User: The target is a eukaryotic protein containing a calcium/calmodulin-dependent protein kinase II association domain.

Target sequence: MSITSDHEMYQHIVHDVMKANYELLEAIARNDWVSYEKYVDSTITCFEPEAAGHLIEGTDFHKFYFQQSASSATAKKNKSILASPSHLLPHSETTPSCLNTMARPHVRLLGQHAAVVSYVRLVQFVSENGAVQVKQYEETRIWQNKNMDGWRNVHMHRSQIGTSE

Starting minibinder: GRFRFSDEEREFLFQAMDAFGVKDRDAVDAVFDALEELDRDGEVEIDPSDLDLRTLIQLFFEVFRNGDNYEQMRRTARRAYRQLERERRR

Here is the predicted structure of the unmutated complex.
Amino acid sequence: MSITSDHEMYQHIVHDVMKANYELLEAIARNDWVSYEKYVDSTITCFEPEAAGHLIEGTDFHKFYFQQSASSATAKKNKSILASPSHLLPHSETTPSCLNTMARPHVRLLGQHAAVVSYVRLVQFVSENGAVQVKQYEETRIWQNKNMDGWRNVHMHRSQIGTSE
Amino acid sequence: GRFRFSDEEREFLFQAMDAFGVKDRDAVDAVFDALEELDRDGEVEIDPSDLDLRTLIQLFFEVFRNGDNYEQMRRTARRAYRQLERERRR
């Protein structure tokens, strides 16, 4: 295998894992659990900003958010917001009107079957008063493609790029 | 204030915390009790519009991280909620 052939192979791997990461973010934005589950290992570990200091294991917390996003949309239509827990639901990051962008993505290959993808995630949405708002997060995702079965996210670290004051 | 979290709201957040791996119902209830006590005592003014699910989860984990007993949990809850009040007024 030539050096040029190895380079082309690694370029294809980078392309494939970037596509998987993009598809994962799109599944999140459109509240598509079936597609989300395709790109996530059931034993995934996560750090999320709202659970700082606590390592989350498995997909139950994301499944909960996907279910709550669907309920929030239904509750708004039914005008039961004040009498239900819908005021406790996250609206902005999981609604169909969200737009996800990976800014300045970087892929570090750890051989042919693992990769680290790092980026700034821009989540753009229209607030209830009609204003366009943007939230920013730093995300690091570790991907694995065992036995060529497809790329699955096995670890994620998300921190919010917030003003400290 | 006289703000109270309903039994349904407490159960809902406990289900969320359970999904994050927090199984201790009494600890979850203690944070709710602290918030209600703080509002009753006038140390915070709870506005339900400040309390979406992510905000509550974040507040609860901050309290769990910084409290070894109820009094420490209450102090942390006060500090965390006052930060939300400051952000609301910006």

All structures and binding outcomes here are computed, not measured.

What does A19->E/G21->Q do to the binder?

Model: It is predicted to weaken binding greatly. Binder A19, in helix 1, rests against target D60 and F64, while loop residue G21 grazes target H54. The variant has no reliable placement. Glutamate beside D60 could be repelled, though the effects of the two replacements cannot be separated. The starting design remains the current lead.

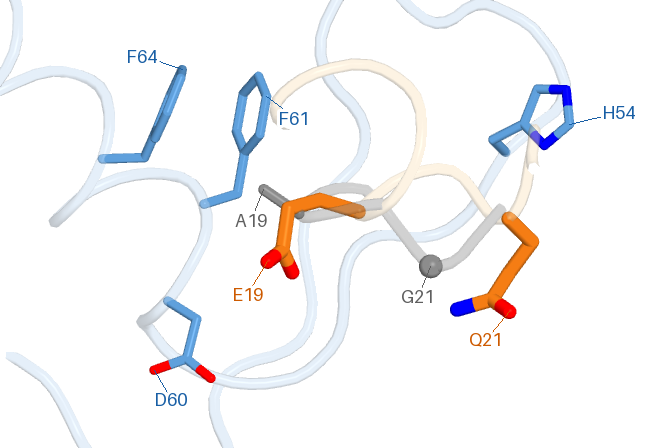
A19->E/G21->Q near target H54, D60, F61 and F64, with old side chains gray, new ones orange and target residues blue. These views use one predicted model apiece and draw its polar contacts as dashes; some don't hold up in repeat predictions, and the text doesn't count them.

User: What about D52->H?

Model: This comes out ahead in the prediction and becomes the current lead. The binder's loop aspartate has no lasting partner, whereas histidine lies against target H87. The new ring contact may supply the gain, even as binder I57 loses its packing with target Y65, and binder R65 with target A52.

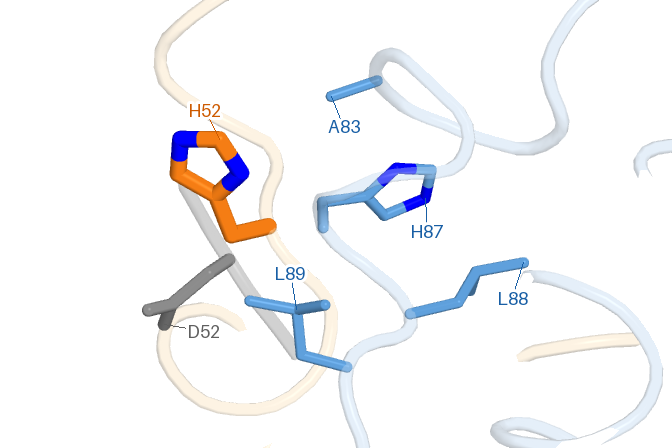
D52->H with target A83, H87, L88 and L89.

User: And F12->V/H52->L on that design?

Model: Computed binding goes down sharply. In helix 1, binder F12 meets target F64, Q68, L82 and L88, and binder H52 touches target H87. The variant finds no dependable fit. Valine may be too short for that largely hydrophobic patch, but the histidine is lost too. Neither replacement is kept.

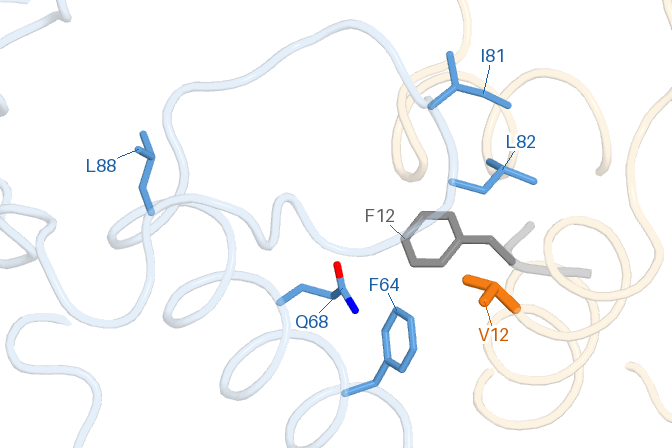
F12->V among target F64, Q68, L82 and L88.

User: How does E9->A fare?

Model: Predicted binding is about unchanged, so the current lead stays. Binder E9, in helix 1, leans on target L82; alanine only brushes I81 and L82. The binder shifts, and its R65 regains target A52. The glutamate seems dispensable.

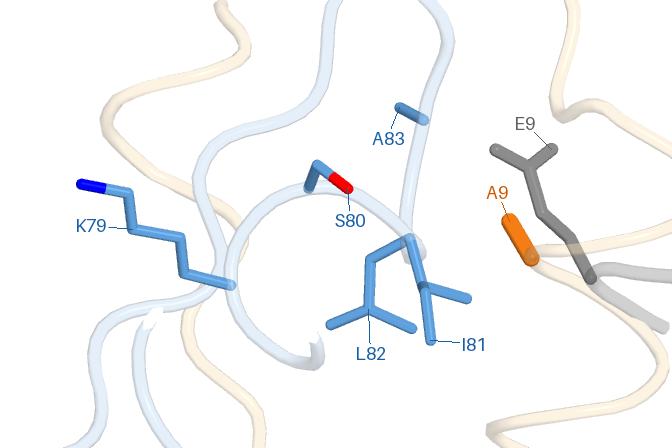
E9->A beside target K79 through A83.

User: What happens with S6->Y/R65->Y?

Model: The pair falls far behind in the prediction and is dropped. Binder S6 sits in a loop without a steady partner, and R65, in helix 3, skims target A52 and G53. With the tyrosines, no convincing complex emerges. Those sparse contacts do not explain so large a loss.

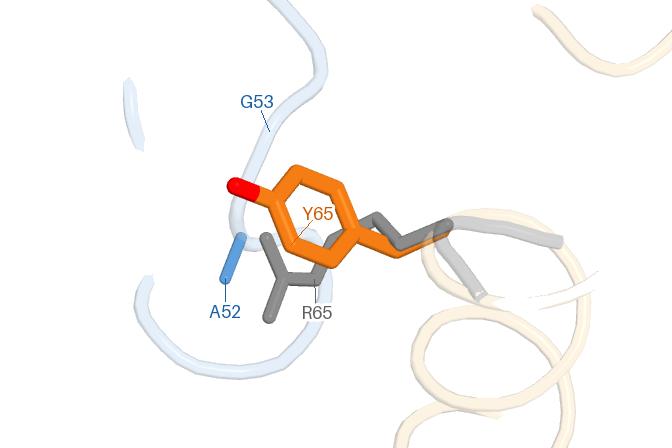
R65->Y overlaid on the earlier pose, near target A52 and G53.

User: What does a round with E9->R give?

Model: An expected weaker binder, so E9 stays. Arginine gives up the contact with target L82 and gains no steady substitute, although the binder moves and its R65 reaches target A52. Since alanine is tolerated, the trouble may be a long, positive side chain near target K79.

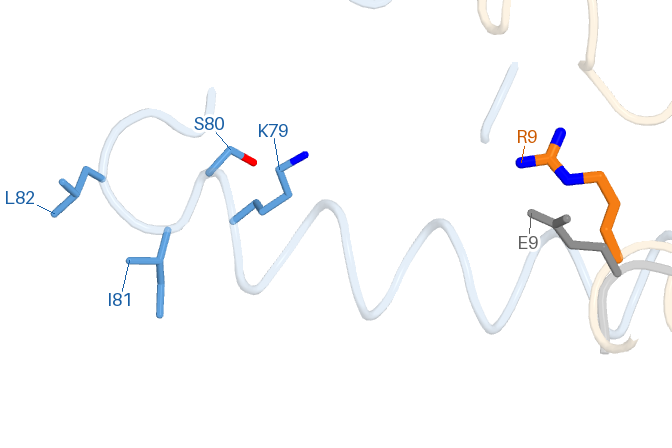
E9->R beside target K79, S80, I81 and L82.

User: How about F12->N/F61->L?

Model: Computed binding drops steeply, and the current lead holds. Binder F12 covers target F64, Q68, L82 and L88, while binder F61, in helix 3, lies on target A51 and H54. The variant cannot be placed with confidence. Polar asparagine probably suits the hydrophobic patch poorly, though losing either ring could matter.

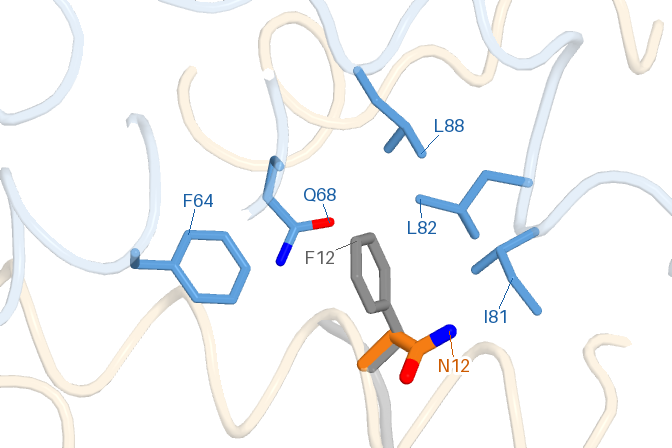
F12->N overlaid on the earlier pose, among target F64, Q68, L82 and L88.

User: What does L56->F do?

Model: It is predicted to strengthen binding and is carried forward. Binder L56, in helix 3, touches target L82, yet the phenylalanine has no persistent target contact. The contacts therefore leave this gain unexplained.

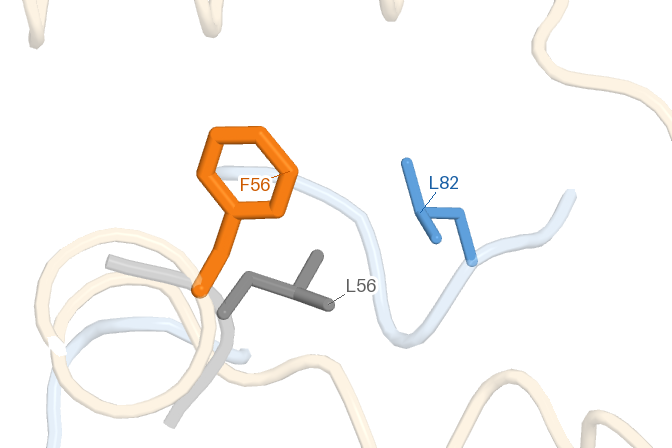
L56->F with target L82.

User: And E9->R/F20->M?

Model: This is expected to be a much weaker binder and is set aside. Binder E9 now touches target I81. Binder F20, in helix 1, nestles among target E50, A51, I56, F61 and Y65, with a backbone hydrogen bond to H54. The variant has no trustworthy pose. Arginine was already unfavorable alone, so methionine's share is unclear.

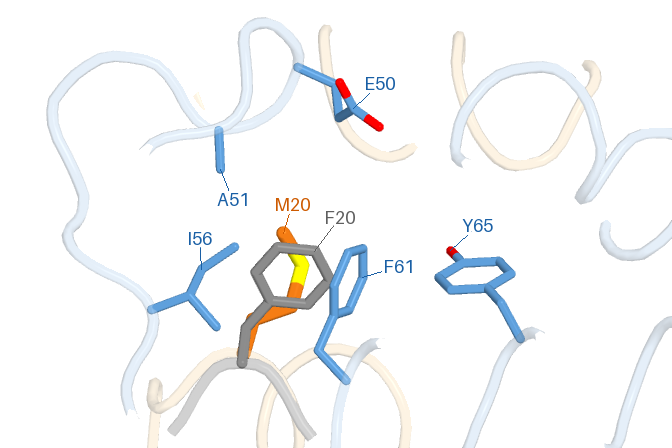
F20->M among target E50, A51, I56, F61 and Y65.

User: What comes of F12->L/V22->L?

Model: It comes out behind in the prediction and is not kept. Binder F12 contacts target F64, Q68, P85 and L88; leucine retains only F64 and adds L82. In the binder's loop, L22 reaches target H54, where valine had no regular contact. Binder L51 and F56 pick up target I81 and L82 respectively, while binder L53 loses target L88. Either replacement could be responsible.

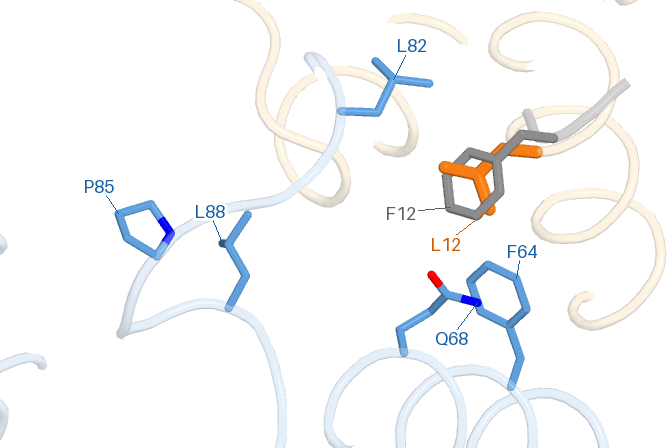
F12->L among target F64, Q68, L82, P85 and L88.

User: How does R54->Q turn out?

Model: Computed binding goes far down, so R54 stays. In the current lead, this helix 3 arginine rests on target H91 and hydrogen-bonds to it, despite the like charge of target R158 nearby. Glutamine yields no reliable complex. Arginine's reach and hydrogen bonding may be worth more than relief from that repulsion.

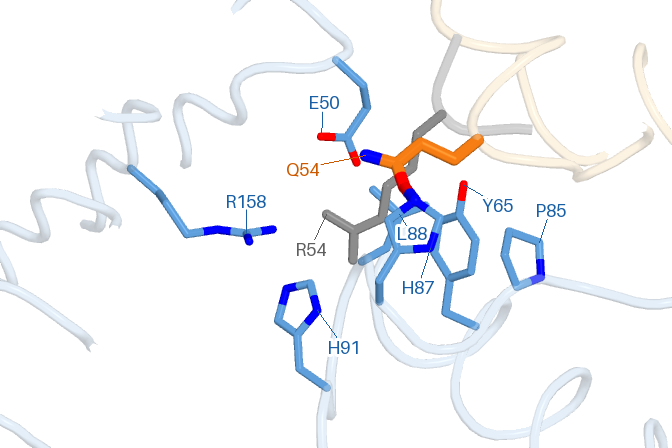
R54->Q with target E50, H87, H91 and R158.

User: What about L53->P?

Model: It is predicted to weaken binding severely and is discarded. Binder L53, in helix 3, fits against target F64, Y65 and L88, and the proline variant has no settled placement. Proline probably sacrifices that hydrophobic packing and may also distort the backbone.

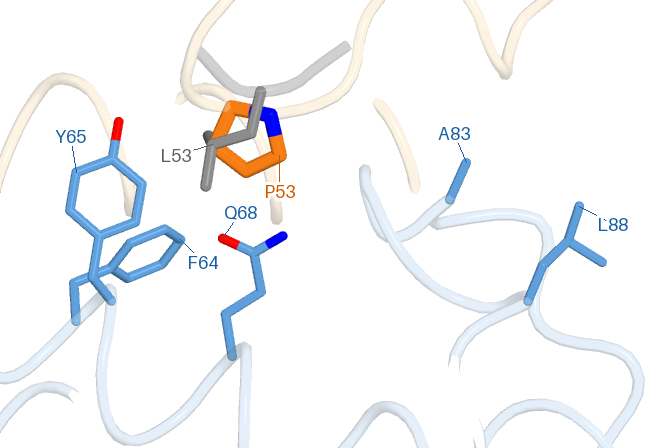
L53->P near target F64, Y65 and L88.

User: And I57->L?

Model: That lands far behind in the prediction, leaving the current lead in place. Binder I57, in helix 3, presses on target E50; with leucine, the docking becomes uncertain. The side chains are the same size, which suggests that the position of the branch matters.

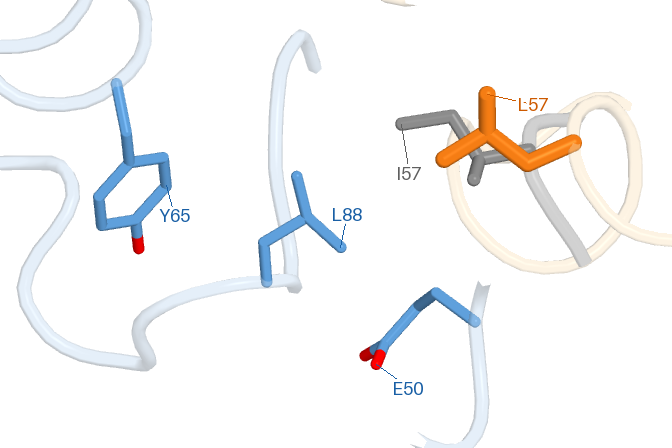
I57->L near target E50, Y65 and L88.

User: What does E9->D/A19->Y give?

Model: A much weaker binder is expected, and neither replacement is adopted. Binder E9 touches target I81. Binder A19 sits against target D60 and F64, sharing a backbone hydrogen bond with target F61. No clear bound arrangement survives. Tyrosine may be too bulky for so close an approach, although this round does not isolate it.

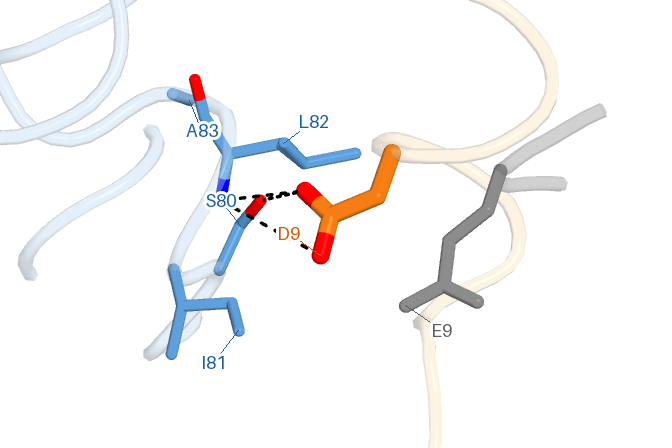
E9->D beside target S80, I81, L82 and A83.

User: How does F20->G/Q58->R fare?

Model: Computed binding goes up, making this the current lead. Glycine gives up the ring's packing with target E50, A51, I56, F61 and Y65, but keeps the backbone hydrogen bond to H54. In helix 3, binder R58 lies against target E50, as glutamine did. The binder shifts: its L51 gains target I81, its I57 gains target F61, and its L53 leaves target L88. A positive charge near E50 may help, or removing the ring may let the binder reseat; neither can be credited alone.

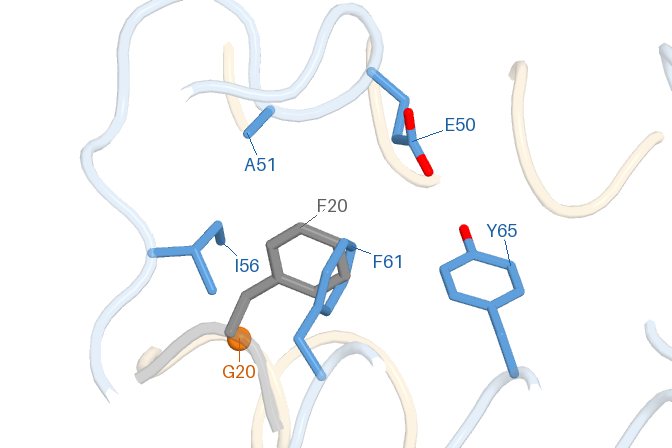
F20->G among target E50, A51, I56, F61 and Y65.

User: What happens with E9->D/F64->I?

Model: The prediction is roughly level, so the current lead stands. Binder E9 touches target L82, whereas aspartate packs against S80 and L82 and hydrogen-bonds to S80 and the backbone of I81 and L82. Binder position 64, in helix 3, has no steady target contact either way. The pose moves and binder F56 meets target L82, but the added contacts bring no clear gain.

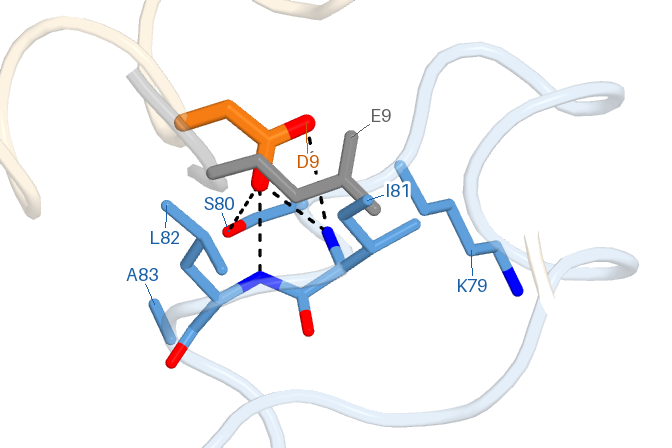
E9->D beside target K79 through A83, with the old binder overlaid on the new pose.

User: And E9->D/F12->L?

Model: Together they are predicted to strengthen binding, and both enter the current lead. Where E9 touched only target L82, D9 lies along S80, I81 and L82, hydrogen-bonding to S80 and the backbone of the other two. Binder L12 keeps target F64, L82 and A83 but loses Q68. Binder F56 gains target L82, binder I57 gains target Y65, and binder R54 is no longer close to target R158. Neither replacement brought a gain in earlier pairings, so the benefit seems to depend on context.

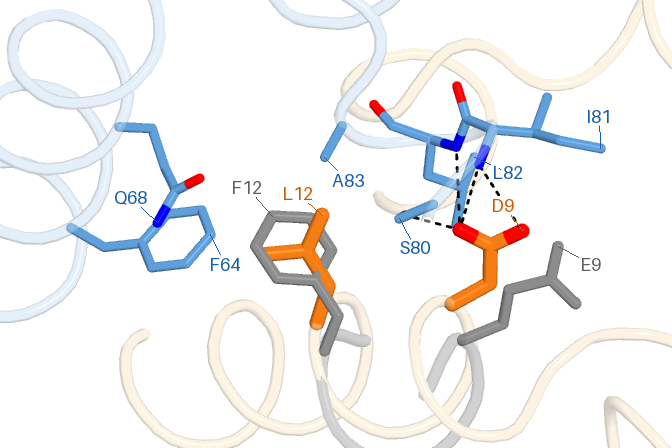
E9->D/F12->L with target F64, Q68 and S80 through A83.

User: What does V22->L/Y70->P do?

Model: Computed binding falls a long way, and the pair is rejected. Binder L22 again reaches target H54, unlike valine, while position 70 has no stable target contact before or after. Binder A19 gains target F64 and binder F32 gains target L82, but binder L53 loses target F64 and binder F61 loses target F61. Proline may disrupt helix 4, though L22 could also contribute.

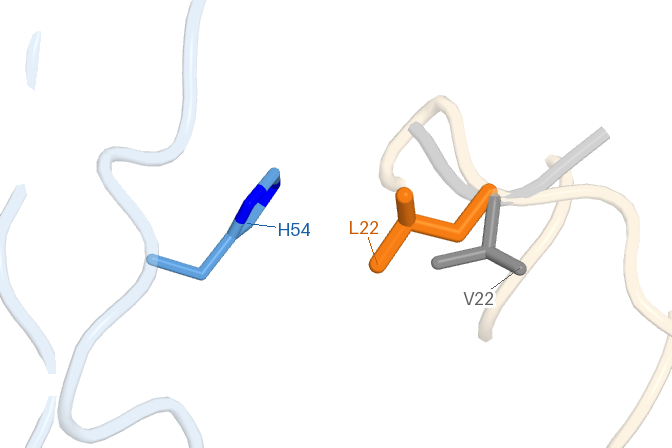
V22->L beside target H54.

User: Which design is best overall, and what does this target want?

Model: The best carries E9->D/F12->L/F20->G/D52->H/L56->F/Q58->R. It comes out far ahead of the start in the prediction, with a confidently modelled interface.

Its sequence: GRFRFSDEDRELLFQAMDAGGVKDRDAVDAVFDALEELDRDGEVEIDPSDLHLRTFIRLFFEVFRNGDNYEQMRRTARRAYRQLERERRR

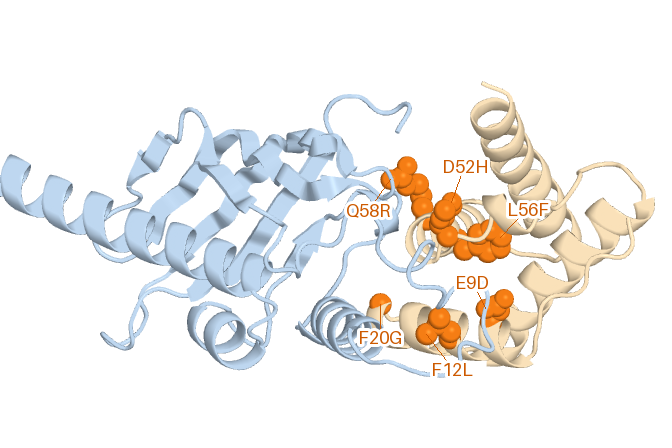
The whole final complex, with the target pale blue, the binder pale orange and side chains that differ from the start as orange spheres.

In binder helix 1, the predictions favor a short hydrogen-bond acceptor, D9, against the target's S80 to L82 loop, paired with hydrophobic L12 against target F64, L82 and A83. Small residues follow: A16 meets target F64, while A19 and G20 make backbone hydrogen bonds to target F61 and H54.

In and just before helix 3, they favor hydrophobic side chains: L51 on target I81, L53 on target F64, F56 on target L82, I57 on target F61 and Y65, and F61 on target A51, H54 and F61. Binder arginines 54, 58 and 65 reach target H91, E50 and A52 respectively.

The predictions argue directly against E9->R, L53->P, R54->Q and I57->L. With less certainty, because the replacements come in pairs, they also disfavor short or polar side chains at binder position 12, bulky or acidic ones at 19, and proline in helix 4.